# Minibinder variants against a putative pre-16S rRNA nuclease

The target was a bacterial putative pre-16S rRNA nuclease.

Target sequence: MRIIGLDLGEKRIGVAAADDRTQIAVPLTAVAGGDDQIAAITLLLEAQGADEVVIGLPLSMTGAVGRQAQRALQVVEGLQARLVIPVHTWDERLTTVQAGRSEPARARTGRRSQEEKGRRDAIAAAIMLQAFLDRRRSVTA

Starting binder sequence: SFEEELRKMSREELIRLAREIYREVWKPFADGFMKWVREADDHIIILALVHLLNVAERFRREQ

Predicted complex (target, then binder):
């Protein structure tokens, strides 16, 4: 069974995939965000043969629901209304094991291409999806 | 840390390591992953490898 993780950004959506057998989330791609995010996500999930989808919630460290988290929740609601597969959410604050690295990326501010930003977004989605899978596995064990 | 060790490696060494991990872990996602790796900057390859190596180490501990 295939599980897709989505890291929703304003400009891009990071995409990761995992197989139920391996339980290892891998970066897959990034797609453009925008006005038709729900439609774009639906087509992506169909193309990938998704059996489940996990959407990261970018809550602040205080737990506040800021603008990005509100947008993510709206996408979740729209997907739940359209999809027959489970739509899960993951509180990205619970992904901090990977984000516990303290190295600030902005120390090297070289120019970024949109492709490299997309690849970074896919990695972020993989880290988030992995945290979800690890949690689900530990709860059922 | 994995990141520190990976930063010492050349691009060719990073690609070879990614291919080795591809055989063991990534095979179900095969063709897209190696294209992804060959097109990415070294920094991005390192980030992906750090993630995968940490996951693999965690699974080893859990067995």
């Amino acid at each position: 069974m295939r599980i897709i993780g989505l890291d929703l950004g304003e400009k891009r959506i990071g995409v990761a995939a995992a197989d139920d057998r391996t339980q290892i989330a891998v970066p897959l791609t990034a797609v453009a965000g925008g006005d038709d995010q729900i439609a774009a996500i639906t087509l992506l999930l169909e193309a990938q043969g998704a059996d489940e989808v996990v959407i990261g919630l970018p809550l602040s460290m205080t737990g506040a629901v800021g603008r990005q988290a509100q947008r993510a929740l709206q996408v979740v609601e729209g997907l739940q209304a359209r999809l027959v597969i489970p739509v899960h959410t993951w509180d990205e604050r619970l992904t901090t094991v990977q984000a516990g690295r303290s190295e600030p990326a902005r120390a090297r501010t070289g120019r970024r291409s949109q492709e490299e930003k997309g690849r970074r977004d896919a990695i972020a989605a993989a880290i988030m999806l992995q945290a979800f899978l690890d949690r689900r596995r530990s709860v059922t064990a | 840390s994995f990141e520190e060790e990976l930063r010492k490696m050349s691009r060719e060494e990073l690609i070879r390591l990614a291919r080795e991990i591809y055989r063991e872990v990534w095979k179900p996602f095969a063709d897209g992953f190696m294209k992804w790796v060959r097109e990415a900057d070294d920094h991005i390859i390192i980030l992906a490898l750090v993630h995968l190596l940490n996951v693999a180490e965690r699974f080893r501990r859990e067995q």

All structures and binding outcomes here were computed by a model, not measured.

## V25R/H43N

The V25R/H43N variant was predicted to perform on par with the parent sequence, which was retained. In binder helix 2, R25 lay against target I24 as valine had, probably using its aliphatic stem. In helix 4, N43 gave up histidine's hydrogen bond to target R120, and the binder's D41 backbone lost its bond to target E116. Neither bond appeared essential, although the two changes could have offset each other.

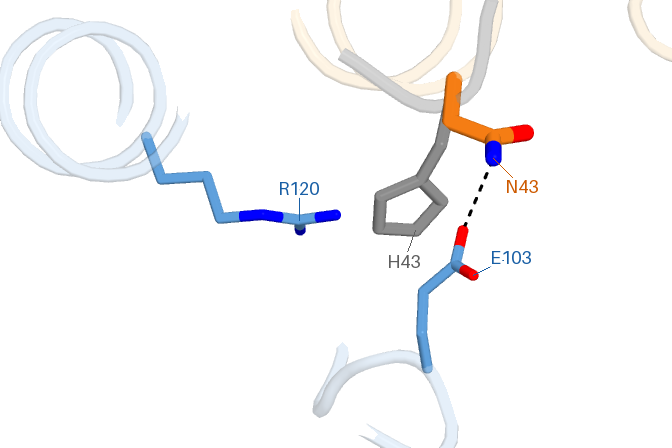
H43N near target E103 and R120, with the old side chain in gray, the new one in orange and target residues in blue. The close-ups each come from a single predicted structure, whose polar contacts are dashed; some don't hold up in repeat predictions, and the text doesn't count them.

## L47E

For L47E, the computed binding verdict was unfavorable, and the change was dropped. L47 in binder helix 4 had only grazed target R120 and I123, yet the glutamate variant could not be placed reliably on the target. A charge may have been costly so near the nonpolar target I123.

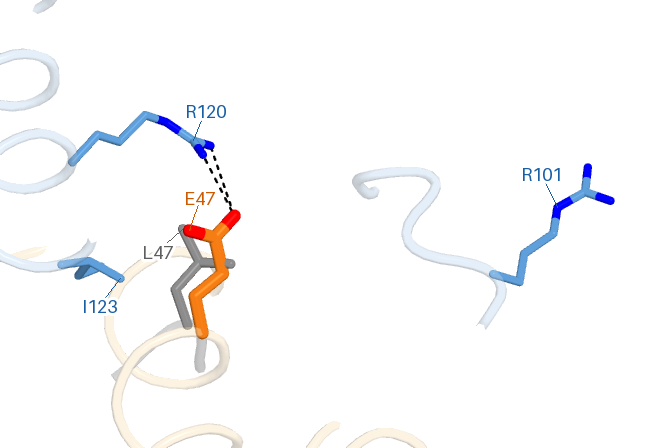
L47E beside target R101, R120 and I123.

## E3W

The E3W variant was expected to bind much as the parent sequence did, and was not kept. E3 in binder helix 1 had no stable contact with the target, and tryptophan merely brushed target S102. The position seemed too peripheral for a large ring to bury useful surface.

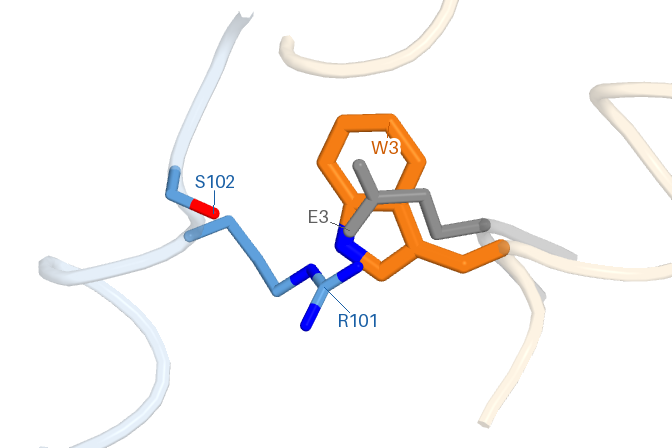
E3W with target R101 and S102.

## W26G

In the predictions, W26G performed far better than the parent sequence and replaced it. Tryptophan in binder helix 2 had rested on target V26, whereas glycine made no lasting contact. The gains lay elsewhere in the binder: F29 reached target D19, F33 settled on target V26, and the E39 backbone hydrogen-bonded to target R119. The bulky indole had probably kept the surrounding surface from seating, so a residue that touched the target could still have been an obstacle.

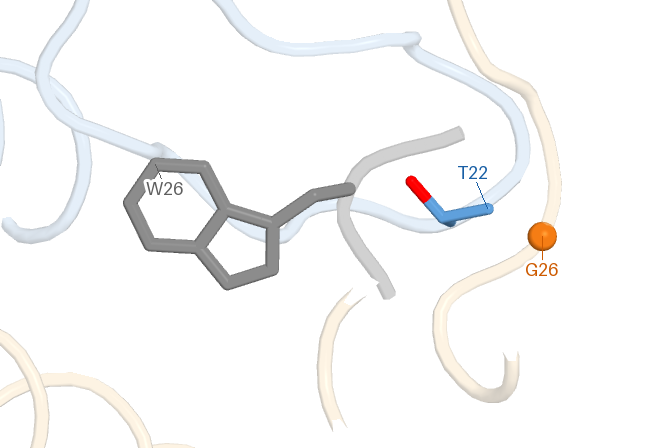
W26G near target T22, with the old binder superimposed on the new pose.

## K27H/E62Q

The modelled verdict on K27H/E62Q was unfavorable, so neither change was kept. Binder loop residue K27 had made no steady contact, while H27 met target A18, I24 and V26 and hydrogen-bonded to the I24 backbone. In helix 4, Q62 traded a salt bridge with target R137 for a glancing contact, and binder F29 also left target D19. Losing the charge pair may have outweighed the new contacts, but neither change was tested alone.

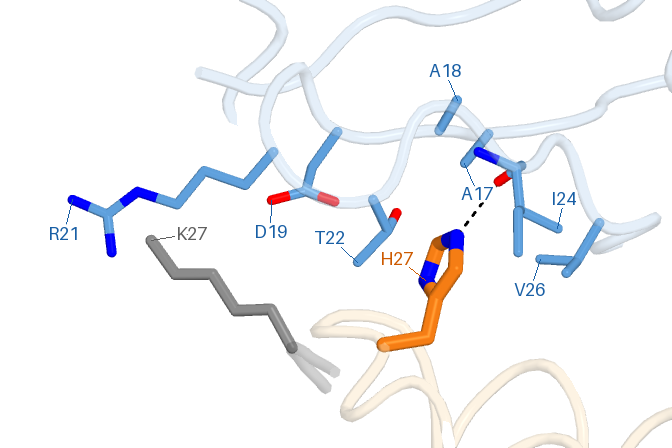
K27H among target A18, D19, I24 and V26.

## G26Y

The G26Y variant was predicted to bind less avidly than the parent sequence, and glycine stayed. Tyrosine gave this helix 2 position contacts with target I24 and V26, and binder Y22 also reached that valine, but binder F33 lost it. As with tryptophan, an aromatic ring here seemed to make its own contacts at the expense of the overall fit.

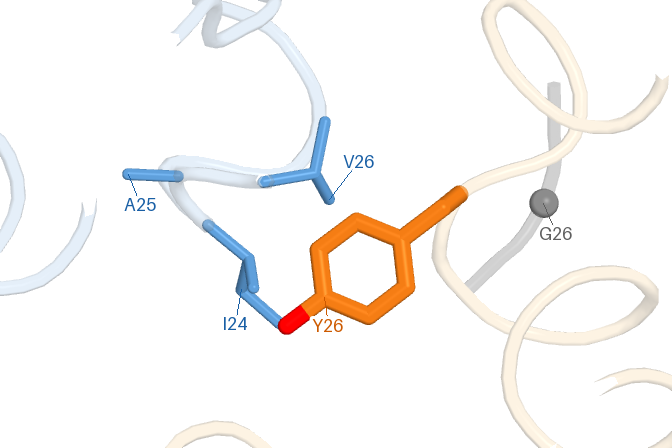
G26Y beside target I24, A25 and V26, with the old binder superimposed on the new pose.

## F59H

Against the target, F59H was computed to perform about as well as the parent sequence and was not adopted. F59 in binder helix 4 had leaned on target Q23, I24 and R137. Histidine kept Q23 and R137 and added a hydrogen bond to the arginine, but lost I24. The polar gain and nonpolar loss may have roughly cancelled.

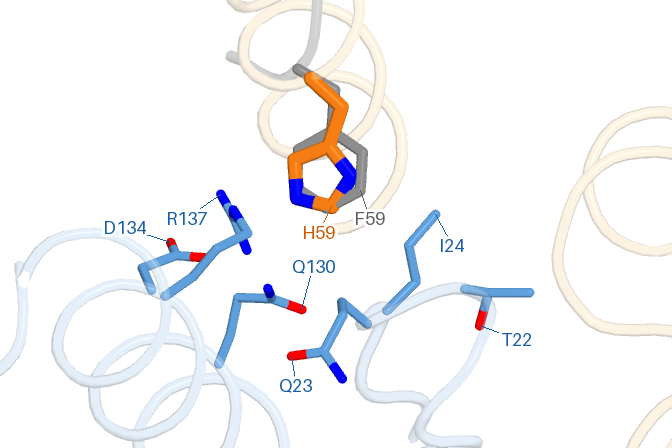
F59H with target Q23, I24 and R137.

## V55E

V55E drew an unfavorable binding prediction and was discarded. Like valine, glutamate at this helix 4 position contacted target I24 and Q130, but it brought a negative charge close to target D134. Binder F59 shifted from target Q23 and R137 to T22, and binder F33 left target V26. Repulsion and the cost of stripping water from a carboxylate were both plausible causes.

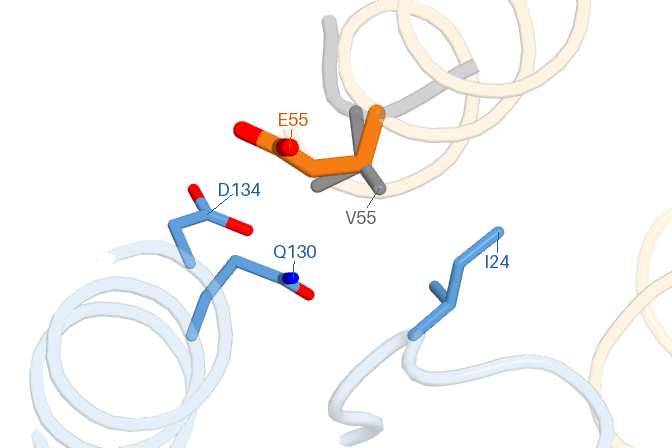
V55E beside target I24, Q130 and D134.

## A40I

The A40I variant was expected to bind far less avidly than the parent sequence and was rejected. A40, in the loop between binder helices 3 and 4, had only skimmed target R119. With isoleucine, no dependable bound arrangement emerged. A larger, β-branched side chain may have crowded the target or strained the turn, though there were no contacts to confirm this.

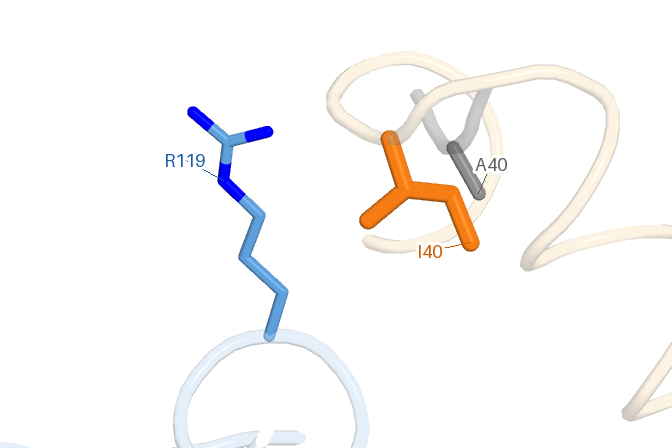
A40I next to target R119.

## E39Q

E39Q performed on par with the parent sequence in the model, and glutamate was retained. Both versions of this helix 3 residue hydrogen-bonded to target R119 through their backbone, although binder I44 lost contact with that arginine in the variant. A main-chain bond needs no side-chain charge, which likely explained why the similarly sized amide was tolerated.

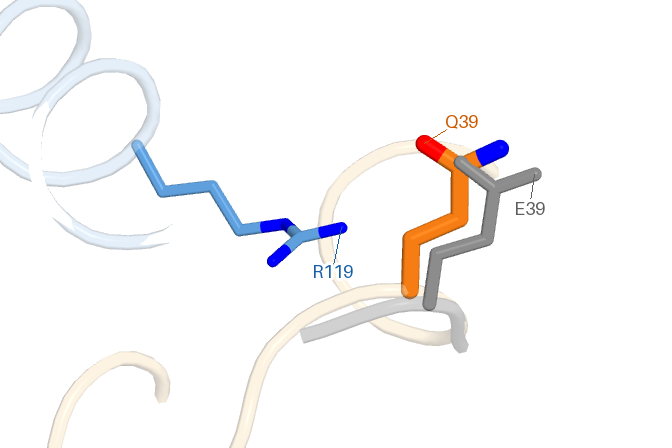
E39Q with target R119.

## E39Y

For E39Y, the predicted verdict was unfavorable, and the parent sequence stood. Tyrosine lost the backbone hydrogen bond to target R119 and made only faint contact with target E116 and R119. Binder F33 also left target V26, and binder R58 came near the like-charged target R137. Since glutamine had been tolerated, the ring's bulk was a likelier problem than the missing charge.

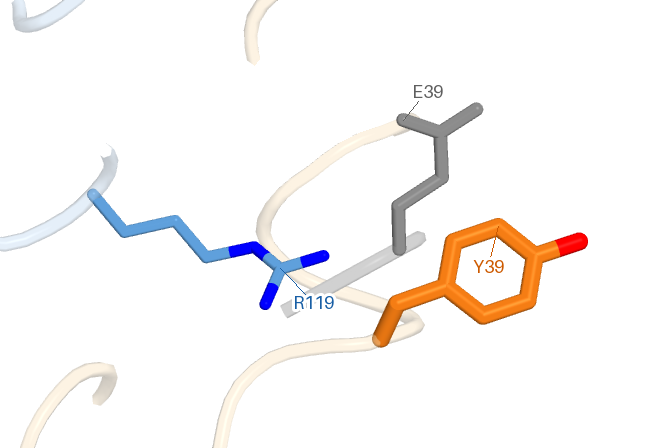
E39Y beside target R119.

## V55D

The V55D variant was predicted to bind far more weakly than the parent sequence and was dropped. Binder V55 had sat against target I24 and Q130, while the aspartate variant had no trustworthy placement. Together with V55E, this suggested that the site disfavored acids, with the shorter aspartate perhaps less able to turn its charge toward water.

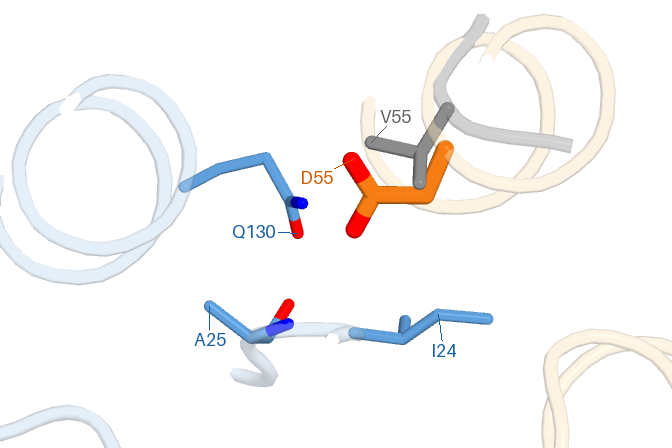
V55D near target I24, A25 and Q130, with the variant superimposed on the earlier design's pose.

## F29W/I44R

F29W/I44R was modelled as performing worse than the parent sequence and was set aside. In the binder loop after helix 2, W29 kept phenylalanine's contacts with target R2, D19 and V26 but lost A17 and A18. In helix 4, R44 exchanged isoleucine's contacts with target E116 and R120 for I123, and hydrogen-bonded to the backbone of target R119 while approaching its positive charge. Binder W36 and E39 lost their contacts with that arginine, and binder A48 left target I123. Poorer shape fit, repulsion or both could have been responsible.

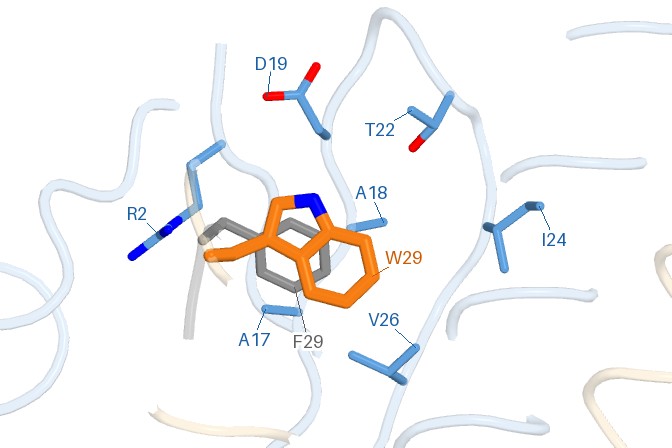
F29W among target R2, A17, A18, D19 and V26.

## A40N

The computed verdict on A40N was unfavorable, so alanine remained. Asparagine pressed more fully against target R119, and neighboring binder D41 formed a salt bridge to it. However, that arginine lost its contact with binder W36 and its hydrogen bond to the binder's E39 backbone. With both polar and nonpolar replacements faring worse, this loop position appeared to need a small residue.

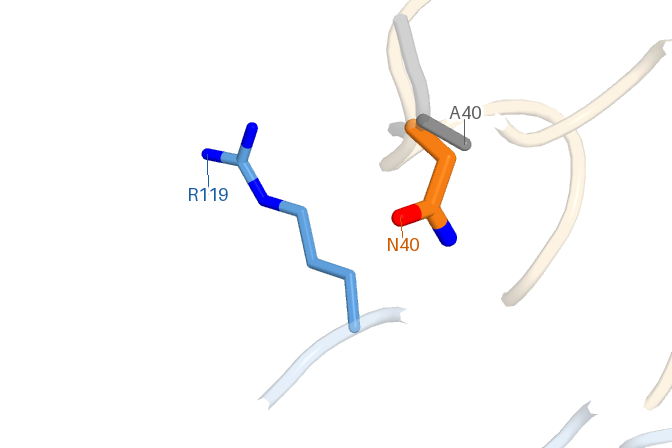
A40N next to target R119.

## F59L

The F59L variant was expected to bind more avidly and became the parent sequence. Leucine in helix 4 held on to target Q23 and I24 while releasing R137. Binder F29 gained target L28 and binder L52 gained target V26, although binder F33 left that valine and the E39 backbone bond to target R119 disappeared. A compact nonpolar side chain may have let the helix seat better while preserving the target I24 contact that histidine had lost.

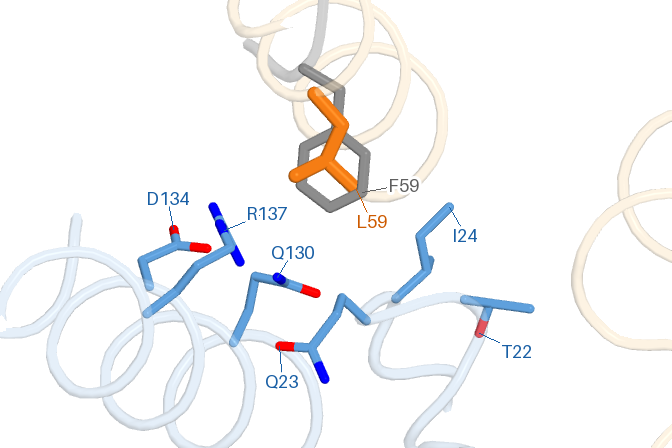
F59L with target Q23, I24 and R137.

## L47D

Against the target, L47D was predicted to perform worse than the parent sequence and was not kept. Binder L47 had by now been lying against target A99 and I123. Aspartate instead hydrogen-bonded to the side chain and backbone of target S102 and formed a salt bridge with target R120. These bonds apparently did not repay the lost nonpolar contact and the cost of desolvating a charge, consistent with L47E.

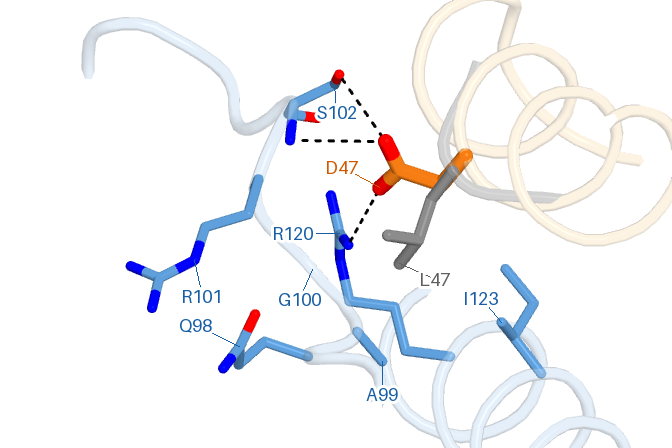
L47D among target A99, S102, R120 and I123.

## D41S/I44V

For D41S/I44V, the modelled binding verdict was unfavorable, and both changes were dropped. Binder loop residue D41 had touched target E116 and bonded to it through its own backbone despite their like charges; serine removed that repulsion and still made a hydrogen bond. Binder I44 had rested on target R119 and R120, whereas the shorter valine only grazed them. Looser packing may have outweighed the electrostatic relief, but the two effects were not separated.

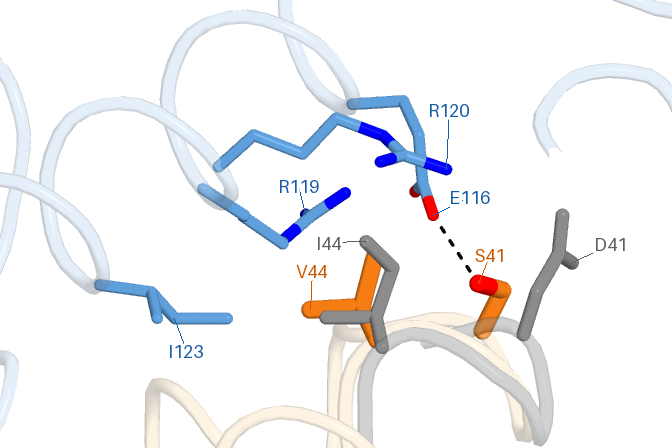
D41S/I44V beside target E116, R119, R120 and I123.

## Y22M/W36F

The Y22M/W36F variant was predicted to bind more avidly than the parent sequence, and both changes were carried forward. In binder helix 2, M22 contacted target V26 as tyrosine had. In helix 3, F36 gave up tryptophan's hydrogen bond to the target L28 backbone but kept target P27 and R119 and added packing against L28, A122 and I123. Binder F33 regained target V26 and the E39 backbone bond to target R119 returned, while binder F29 left target L28. The smaller ring may have fitted this largely nonpolar patch better, though neither change could be credited alone.

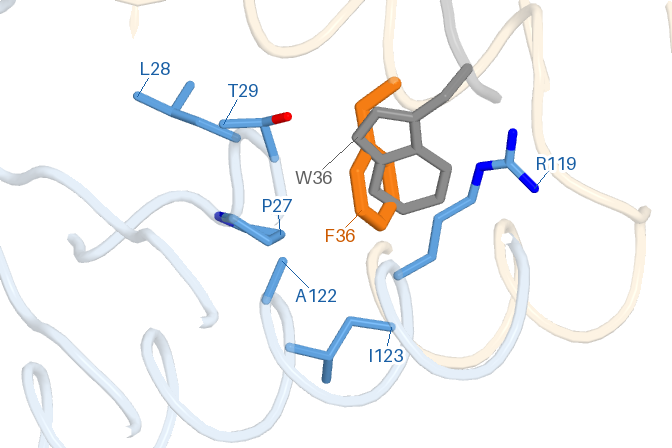
W36F among target P27, L28, R119, A122 and I123.

## Y22M/W26G/W36F/F59L

The best design overall combined these changes. It had a confidently modelled interface and was predicted to bind far better than the starting binder.

Final binder sequence: SFEEELRKMSREELIRLAREIMREVGKPFADGFMKFVREADDHIIILALVHLLNVAERLRREQ

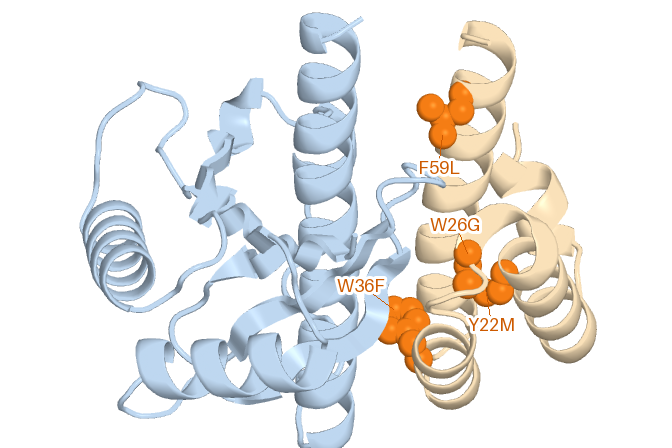
The whole final complex, with the target in pale blue, the binder in pale orange and side chains that differ from the start as orange spheres.

## What the predictions favored

The predictions favored a closely fitted, mostly nonpolar binder face over target I24, V26, P27 and I123. Binder V25, V55 and L59 covered target I24, while binder M22, F29, F33 and L52 gathered around target V26. Binder F36 and A48 met target I123, binder I44 lay along target R119 and R120, and binder H51 hydrogen-bonded to the target A25 backbone. Salt bridges flanked this face, joining binder D41, R58 and E62 to target R112, D134 and R137, respectively.

Fit appeared to matter more than bulk. The preferred binder had glycine at 26, alanine at 40, aliphatic residues at 47 and 55, and leucine at 59. Support for F29, F36, I44 and E62 was less direct, because each was varied only alongside another change. The changes to avoid were aromatic rings at 26 or 39, larger residues at 40, and acids at 47 or 55, even where they offered new contacts of their own.